The binder covers an exposed strand edge on a secreted bacterial protein, along with the loops and side chains that flank it. It is a minibinder of 81 residues.

Target sequence: MKHTALIALTLGLLAPLAAHAAQDLPTLYQAFEEAGNSTLSMEELNQTVTFTAVALGVSSNMAGEPLIEAGDDQGNVLARLTSDDEQQAAKLGALEEGAVFTASCTLQFSSGTDYLSFGDCTIK

Starting binder sequence: MKLEEAIEEVMEAGEKLAEKYAEKGIPLTFVPEPPIYGEDGNIVYRYEFRHEDEVYAVAVIEVDEDGEVVAVFMRDNLKKN

The two are predicted to dock like this:
Amino acid sequence: MKHTALIALTLGLLAPLAAHAAQDLPTLYQAFEEAGNSTLSMEELNQTVTFTAVALGVSSNMAGEPLIEAGDDQGNVLARLTSDDEQQAAKLGALEEGAVFTASCTLQFSSGTDYLSFGDCTIK
Amino acid sequence: MKLEEAIEEVMEAGEKLAEKYAEKGIPLTFVPEPPIYGEDGNIVYRYEFRHEDEVYAVAVIEVDEDGEVVAVFMRDNLKKN
């Protein structure tokens, strides 16, 4: 059985079963780029997605609502995260810049942006 | 991307969102708002998704002075239930 650990590469079951479980944010962002910087055709749209990411600081949107920028370990901002739950918003805002974290969020519609938009985030 | 394409995307995204709300017994209607003209020449188009005068989502399309769409997004969950 342990020798079949090598099998991971021969059994196509691994690839299909990587079906959108918890992933890192850069992988989600690559799918976004491949879709033409639009979440419209992504199967994750309006679904809860669990991902790991690097916290890149607190910001605000045009309405003045606080948000967390998240990205990769190179400092590239790949997503903006929000939550309407005060406790979760406080947890998001308490993340230190550079911290690796896991969150579950709803992927929101956006098009033509260089970042993904997530709402209803909960920190894991 | 051009404004017409962005509107088509907003309508399609709105249909997907409407399916979510219809499962809750909340049919949404699409209400275009008058555009807002910014001092920098940008134009902001807003589209509300409503049920019985309550706004459940808003789509925003921002177009720069050259006619290029610079942002398209939707804010959902504006009325929790």
């Amino acid at each position: 059985m342990k020798h079949t650990a090598l099998i991971a590469l021969t059994l196509g079951l691994l690839a299909p079963l990587a079906a959108h479980a918890a992933q890192d944010l850069p992988t989600l962002y690559q799918a976004f780029e491949e879709a033409g910087n639009s979440t419209l055709s992504m199967e994750e749209l309006n679904q809860t997605v669990t991902f790991t990411a690097v916290a890149l600081g607190v910001s605000s949107n045009m309405a003045g609502e606080p948000l967390i920028e998240a990205g990769d370990d190179q400092g590239n901002v790949l997503a903006r995260l929000t939550s309407d739950d005060e406790q979760q918003a406080a947890k998001l805002g308490a993340l230190e810049e550079g911290a690796v974290f896991t969150a579950s969020c709803t992927l929101q519609f956006s098009s033509g942006t260089d970042y993904l938009s997530f709402g209803d985030c909960t920190i894991k | 991307m051009k404004l017409e394409e962005a509107i088509e995307e907003v309508m399609e995204a709105g249909e997907k969102l409407a399916e979510k709300y219809a499962e809750k017994g909340i049919p949404l209607t699409f209400v275009p708002e008058p555009p807002i003209y910014g001092e920098d020449g940008n134009i902001v188009y807003r589209y509300e998704f409503r049920h019985e005068d309550e706004v459940y989502a808003v789509a925003v399309i921002e177009v720069d002075e050259d006619g290029e769409v610079v942002a398209v997004f939707m804010r959902d969950n504006l009325k929790k239930n």

At the start, binder Val72 and Met74, in the fifth strand, form backbone hydrogen bonds with target Ser111 and Phe109. The binder's first helix lies against target Leu40 and Phe109, while binder Arg75, Asn77 and Lys80 reach acidic target side chains. All structures and outcomes here are computed, and none has been checked by experiment.

Every edit is made in the binder. Each variant is built from, and compared with, the parent sequence, meaning the best design so far.

## Variant 1: Phe73

If we introduce Phe73 to Ser, predicted binding stays steady. On the fifth strand, the ring rests against target Ser110, whereas serine only grazes target Phe109 and Ser110. The aromatic contact appears to add little, and the parent sequence stands.

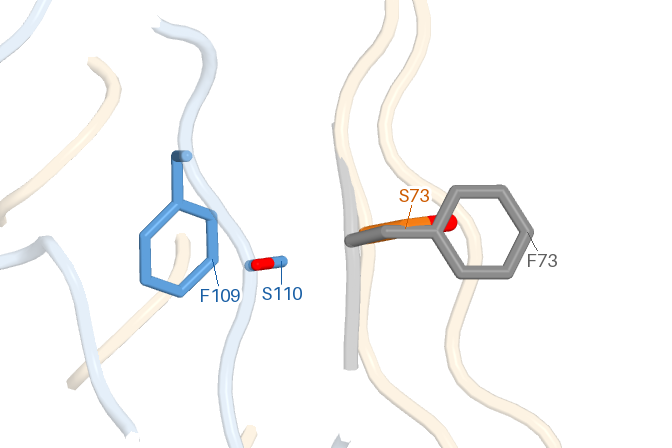
Phe73 to Ser near target Phe109 and Ser110, with the old side chain gray, the new one orange and target residues blue. Throughout, dashed lines are the polar contacts of just the one model drawn; only those that persist from model to model count as bonds in the text.

## Variant 2: Glu9

With Glu9 to Gln, the predicted interface is about as good as the parent's. This helix position keeps its contact with target Leu40 and its hydrogen bond to target Ser111, and adds contact with target Phe109. The negative charge seems dispensable. The edit is not kept.

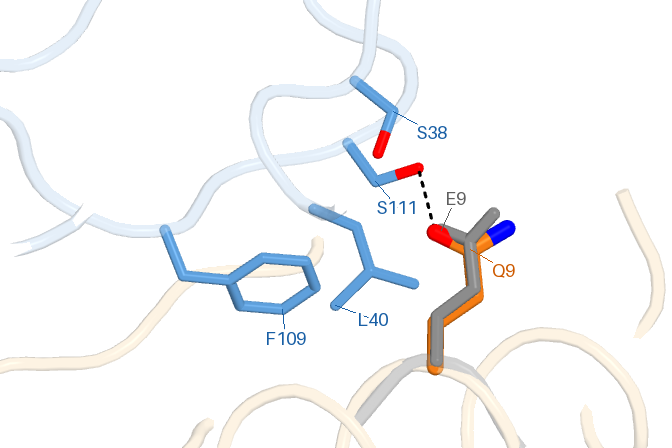
Glu9 to Gln beside target Leu40, Phe109 and Ser111.

## Variant 3: Arg75

The call for Arg75 to Glu is that predicted binding is flat. Reversing the charge on this strand residue removes its salt bridge with target Glu65 and leaves no lasting contact, suggesting that the bridge contributes little. Arg75 stays.

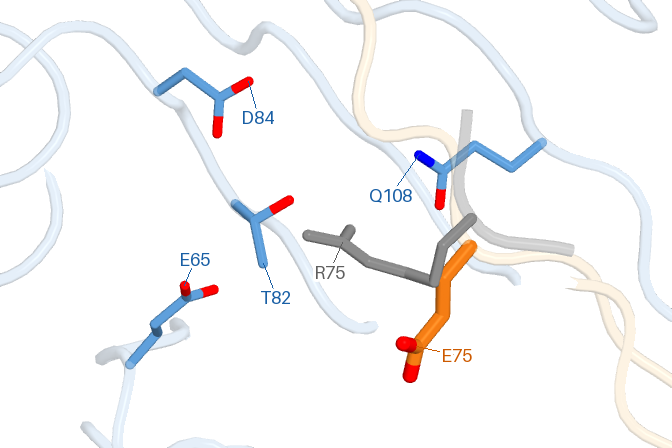
Arg75 to Glu with target Glu65, Asp84 and Gln108.

## Variant 4: Val70 and Phe73

Val70 to Pro with Phe73 to Gln: predicted binding improves greatly over the parent sequence. Gln73 still lies against target Ser110, and now meets target Thr113 and hydrogen bonds to target Ser117. Pro70, in the preceding loop, only brushes the target, but binder Ala71 and Met1 gain contacts with target Gly112 and Ser111, respectively.

An amide may suit this hydroxyl-rich patch, and proline may steady the loop, but neither edit is tested alone. Both enter the parent sequence.

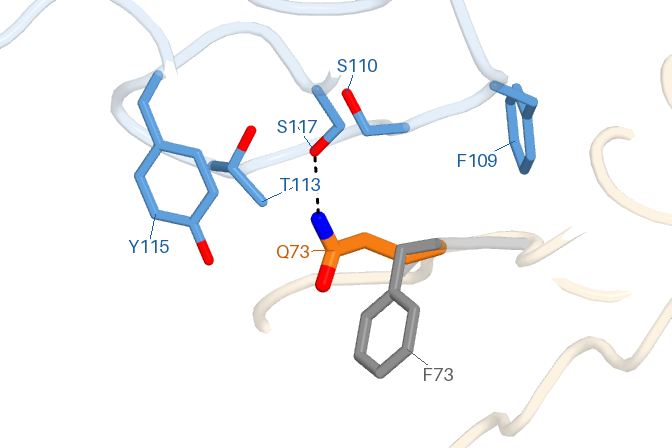
Phe73 to Gln among target Ser110, Thr113 and Ser117.

## Variant 5: Glu12 and Gln73

The edits are Glu12 to Ala and Gln73 to Met, and the predicted verdict is neutral for binding. Ala12 still touches target Leu40 from the helix. Met73 lies against target Thr113 and Tyr115 without the bond to target Ser117, so that bond may be optional, though the edits could offset each other. Neither is kept.

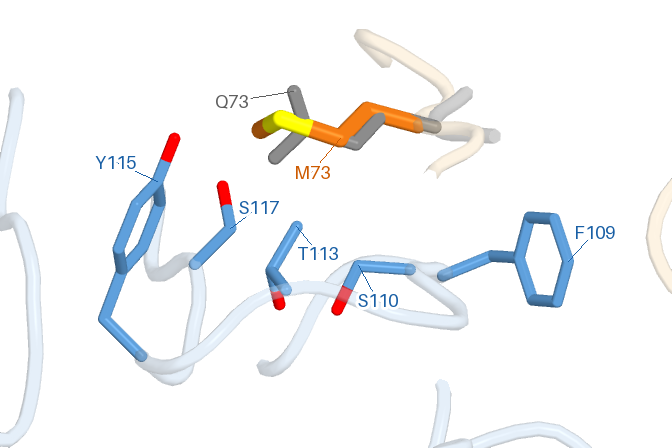
Gln73 to Met near target Thr113, Tyr115 and Ser117.

## Variant 6: Met1

If we introduce Met1 to Thr, we expect looser binding. The shorter terminal residue loses contact with target Ser111. Binder Ala71 also leaves target Gly112, and Gln73 loses target Ser110 and Ser117, which suggests a shift extending beyond the edited site. Met1 stays.

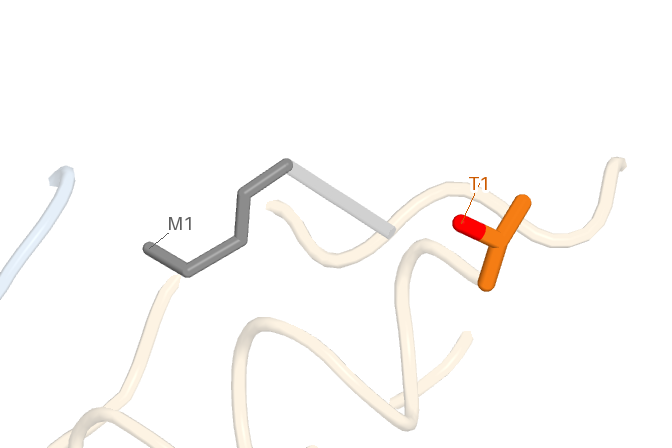
Met1 to Thr, with the old binder laid onto the new pose and no target residue close enough to draw.

## Variant 7: Glu9

For Glu9 to Phe, the predicted interface is far worse than the parent's. Glutamate touches target Leu40 and hydrogen bonds to target Ser111, but this variant has no reliable placement from which to read contacts. Since glutamine is tolerated earlier, the likely problem is the ring's bulk or its inability to make that bond. The edit is dropped.

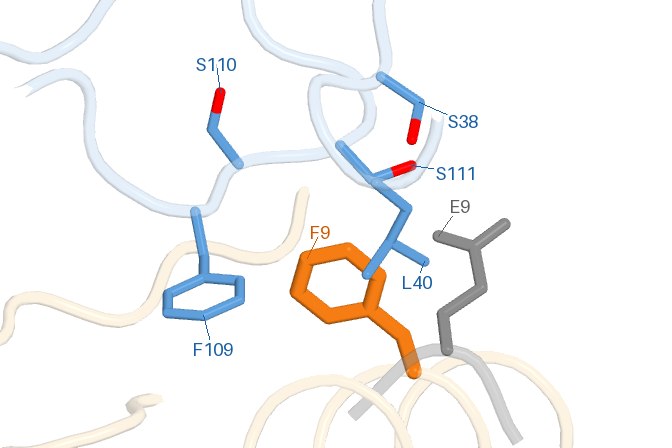
Glu9 to Phe with target Leu40, Phe109 and Ser111.

## Variant 8: Lys16

The call for Lys16 to Phe is that predicted binding is sharply down. From the helix, lysine donates a hydrogen bond to the backbone of target Leu40. Phenylalanine can only rest against that residue, and binder Glu9 loses its own contact with it. Nonpolar contact seems a poor substitute here, and Lys16 stays.

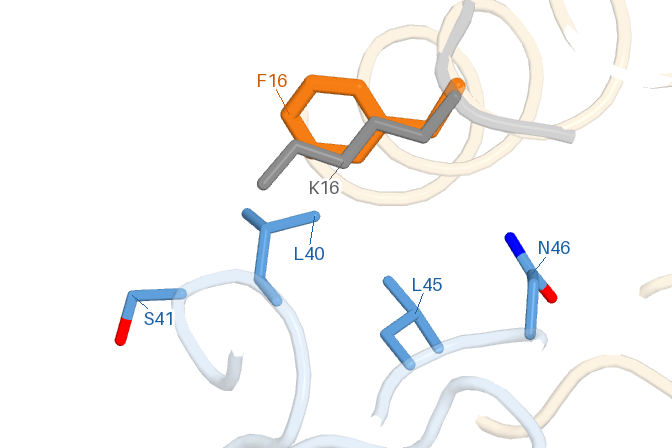
Lys16 to Phe beside target Leu40, Ser41, Leu45 and Asn46.

## Variant 9: Met1 and Lys16

Met1 to Asp with Lys16 to Phe: predicted binding deteriorates greatly versus the parent sequence. The original residues touch target Ser111 and Leu40, respectively, while the new complex is too uncertain to interpret. Phe16 is already damaging alone, so the effect of Asp1 is unclear. Both edits are dropped.

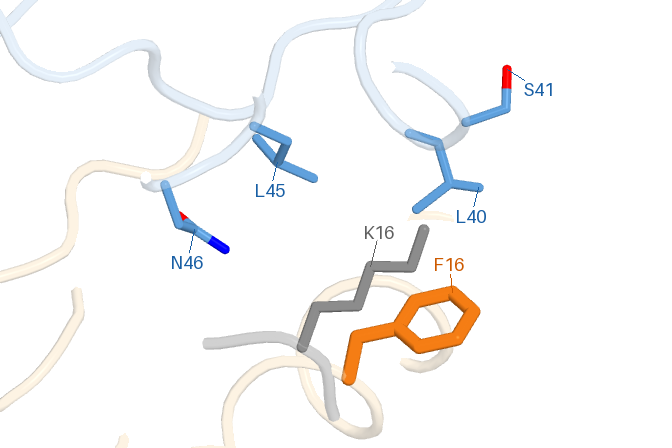
Lys16 to Phe in the double variant, with target Leu40 and Asn46.

## Variant 10: Asn77

The edit is Asn77 to Gln, and the predicted verdict is neutral. The longer loop side chain gives up a hydrogen bond to target Asp120 and only skims target Asp84. That bond appears to carry little weight, and the parent is unchanged.

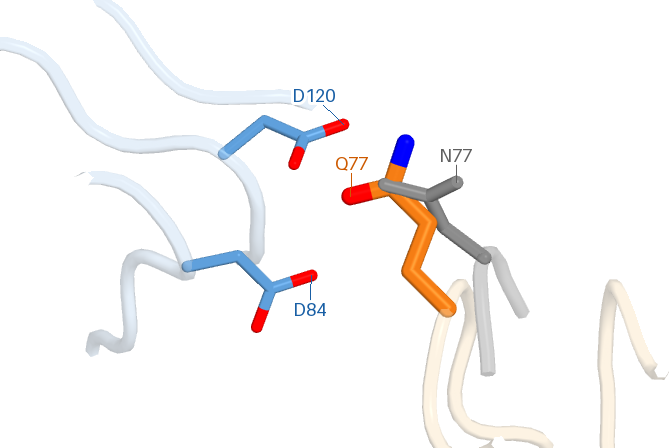
Asn77 to Gln near target Asp84 and Asp120.

## Variant 11: Ala71

If we introduce Ala71 to Thr, we expect steady binding. This loop residue keeps its contact with target Gly112 and extends to target Thr113. There seems to be room for a larger side chain but no benefit from it, and Ala71 stays.

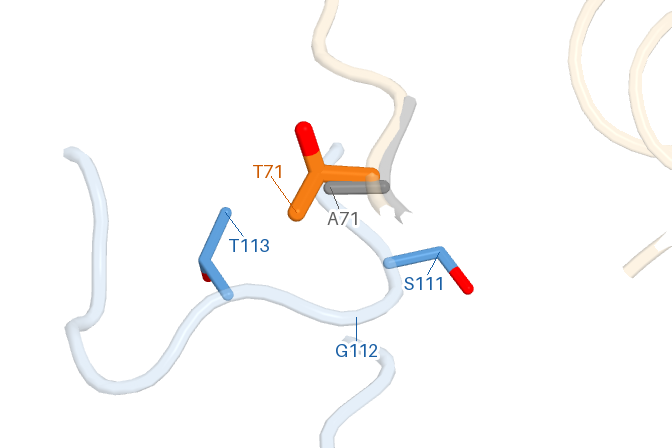
Ala71 to Thr beside target Ser111, Gly112 and Thr113.

## Variant 12: Gln73

With Gln73 to Pro, the predicted interface is far worse than the parent's. Position 73 loses its contacts with target Ser110, Thr113 and Ser117. Binder Met74 also loses its backbone hydrogen bond with target Phe109, and Met1 leaves target Ser111.

Serine and methionine are tolerated at position 73, so the likely cause is proline's constrained backbone and missing amide hydrogen, which can disrupt strand pairing. The edit is dropped.

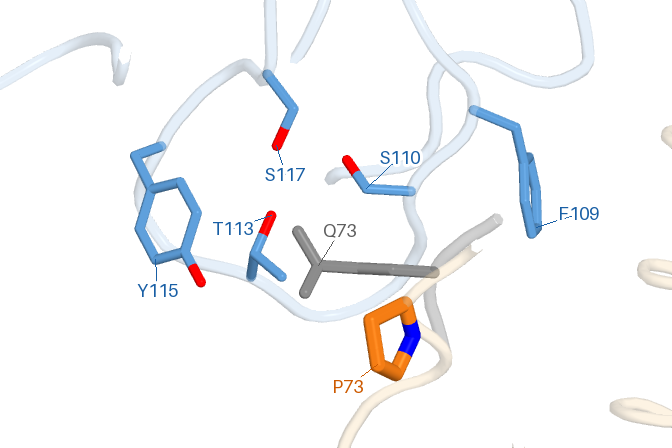
Gln73 to Pro with target Phe109, Ser110, Thr113 and Ser117.

## Variant 13: Glu12

The call for Glu12 to Met is that predicted binding is flat. Methionine lies against target Leu40, as glutamate and alanine do, so this helix position appears fairly indifferent to size and charge. Glu12 stays.

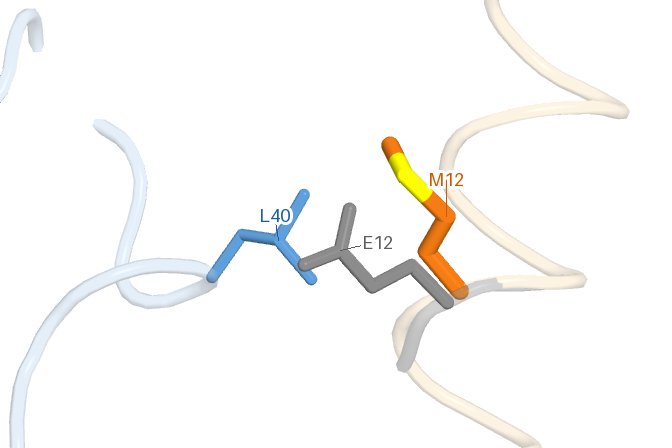
Glu12 to Met beside target Leu40.

## Variant 14: Ala71

Ala71 to Val: predicted binding holds steady versus the parent sequence. Close contact with target Gly112 gives way to glancing contacts with target Ser111 through Thr113, and binder Met1 leaves target Ser111. Losing that terminal contact therefore probably does not explain variant 6 by itself. The edit is not kept.

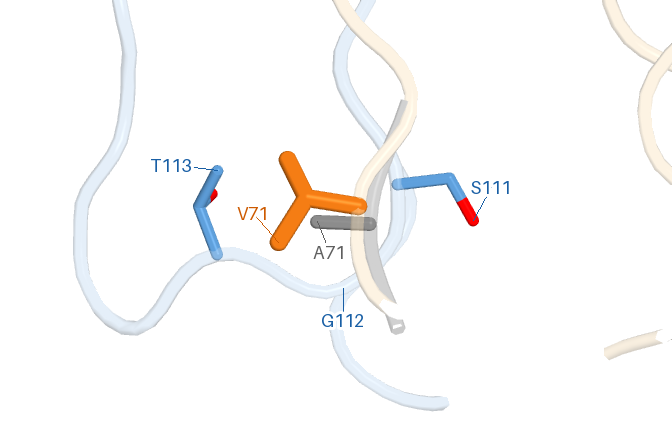
Ala71 to Val near target Ser111, Gly112 and Thr113.

## Variant 15: Arg75

The edit is Arg75 to Gln, and the predicted verdict is neutral. The salt bridge to target Glu65 disappears with nothing in its place. As with the charge reversal, there is no clear cost, perhaps because water competes for these charged groups. The parent stands.

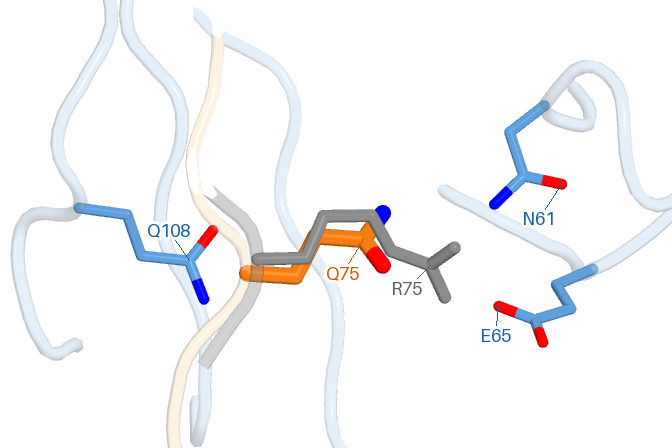
Arg75 to Gln with target Asn61, Glu65 and Gln108.

## Variant 16: Asp76

If we introduce Asp76 to Ser, we expect tighter binding. Aspartate at this strand position hydrogen bonds to target Gln108, and serine holds the same partner through a backbone hydrogen bond. Binder Leu17 gains contact with target Asn46, although Gln73 loses its bond to target Ser117. A smaller, uncharged residue may let the helix settle closer. Ser76 enters the parent sequence.

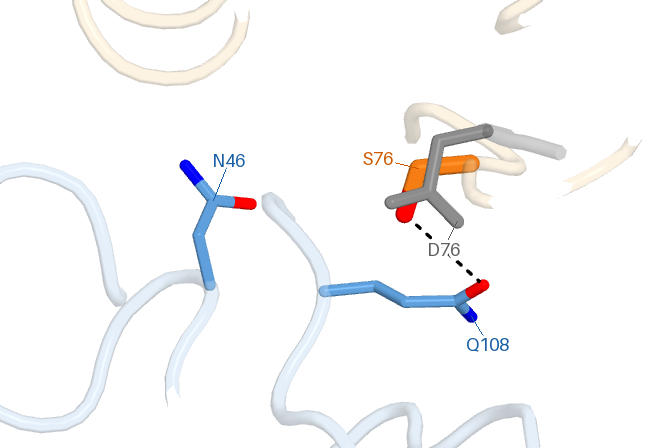
Asp76 to Ser near target Asn46 and Gln108.

## Variant 17: Tyr56

For Tyr56 to Arg, the predicted interface is better than the parent's. Neither residue, on the fourth strand, keeps contact with the target, so direct interactions do not explain the gain. Elsewhere, binder Leu78 meets target Asn46, and Leu78 and Lys79 form backbone hydrogen bonds to target Asp120, while Gln73 leaves target Thr113. The edit may act by repositioning the binder's tail. Arg56 is carried forward.

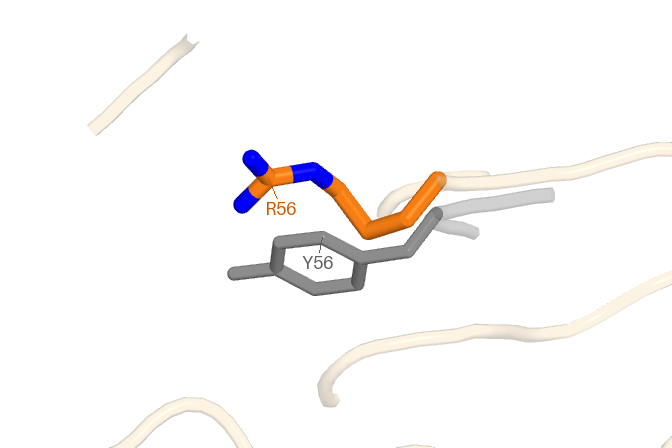
Tyr56 to Arg, with no target residue close enough to draw.

## Variant 18: Gln73

The call for Gln73 to Met is that predicted binding is flat. In this parent, glutamine touches target Ser110 and hydrogen bonds to target Tyr115. Methionine rests against both, suggesting that nonpolar contact can replace the bond. Gln73 stays.

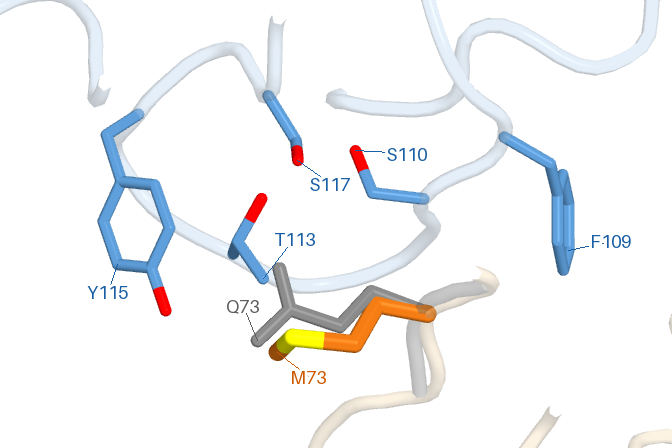
Gln73 to Met among target Ser110, Thr113 and Tyr115.

## The resulting design

The best design carries Tyr56 to Arg, Val70 to Pro, Phe73 to Gln and Asp76 to Ser. Its interface is predicted with confidence and ranks far above the starting one.

Final binder sequence: MKLEEAIEEVMEAGEKLAEKYAEKGIPLTFVPEPPIYGEDGNIVYRYEFRHEDEVRAVAVIEVDEDGEVPAVQMRSNLKKN

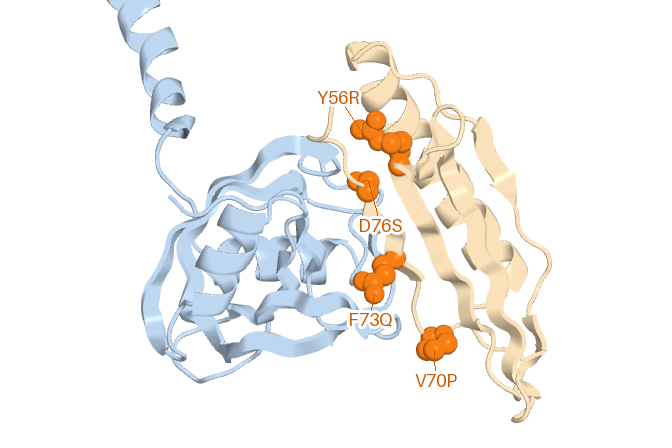
The whole final complex, with the target pale blue, the binder pale orange and side chains that differ from the start as orange spheres.

## What this target wants

The predictions favor a binder that pairs a strand with the target's edge and lays a helix alongside. Binder Val72 and Met74 supply the backbone bonds and, with Ala13, place nonpolar side chains against target Phe109, though these three positions are never varied. On the helix, the favored residues are glutamate or glutamine at position 9, bonding to target Ser111, and lysine at 16, reaching the backbone of target Leu40.

Around this core, the predictions favor Pro70 together with glutamine or methionine at 73, a small neutral serine at 76, and Arg56, which accompanies a tail lying against target Asn46 and Asp120. Binder positions 12, 71, 75 and 77 accept every replacement tried, without gain. The edits to avoid are proline within the pairing strand, phenylalanine in place of the hydrogen-bonding residues at 9 or 16 and, less severely, threonine in place of Met1.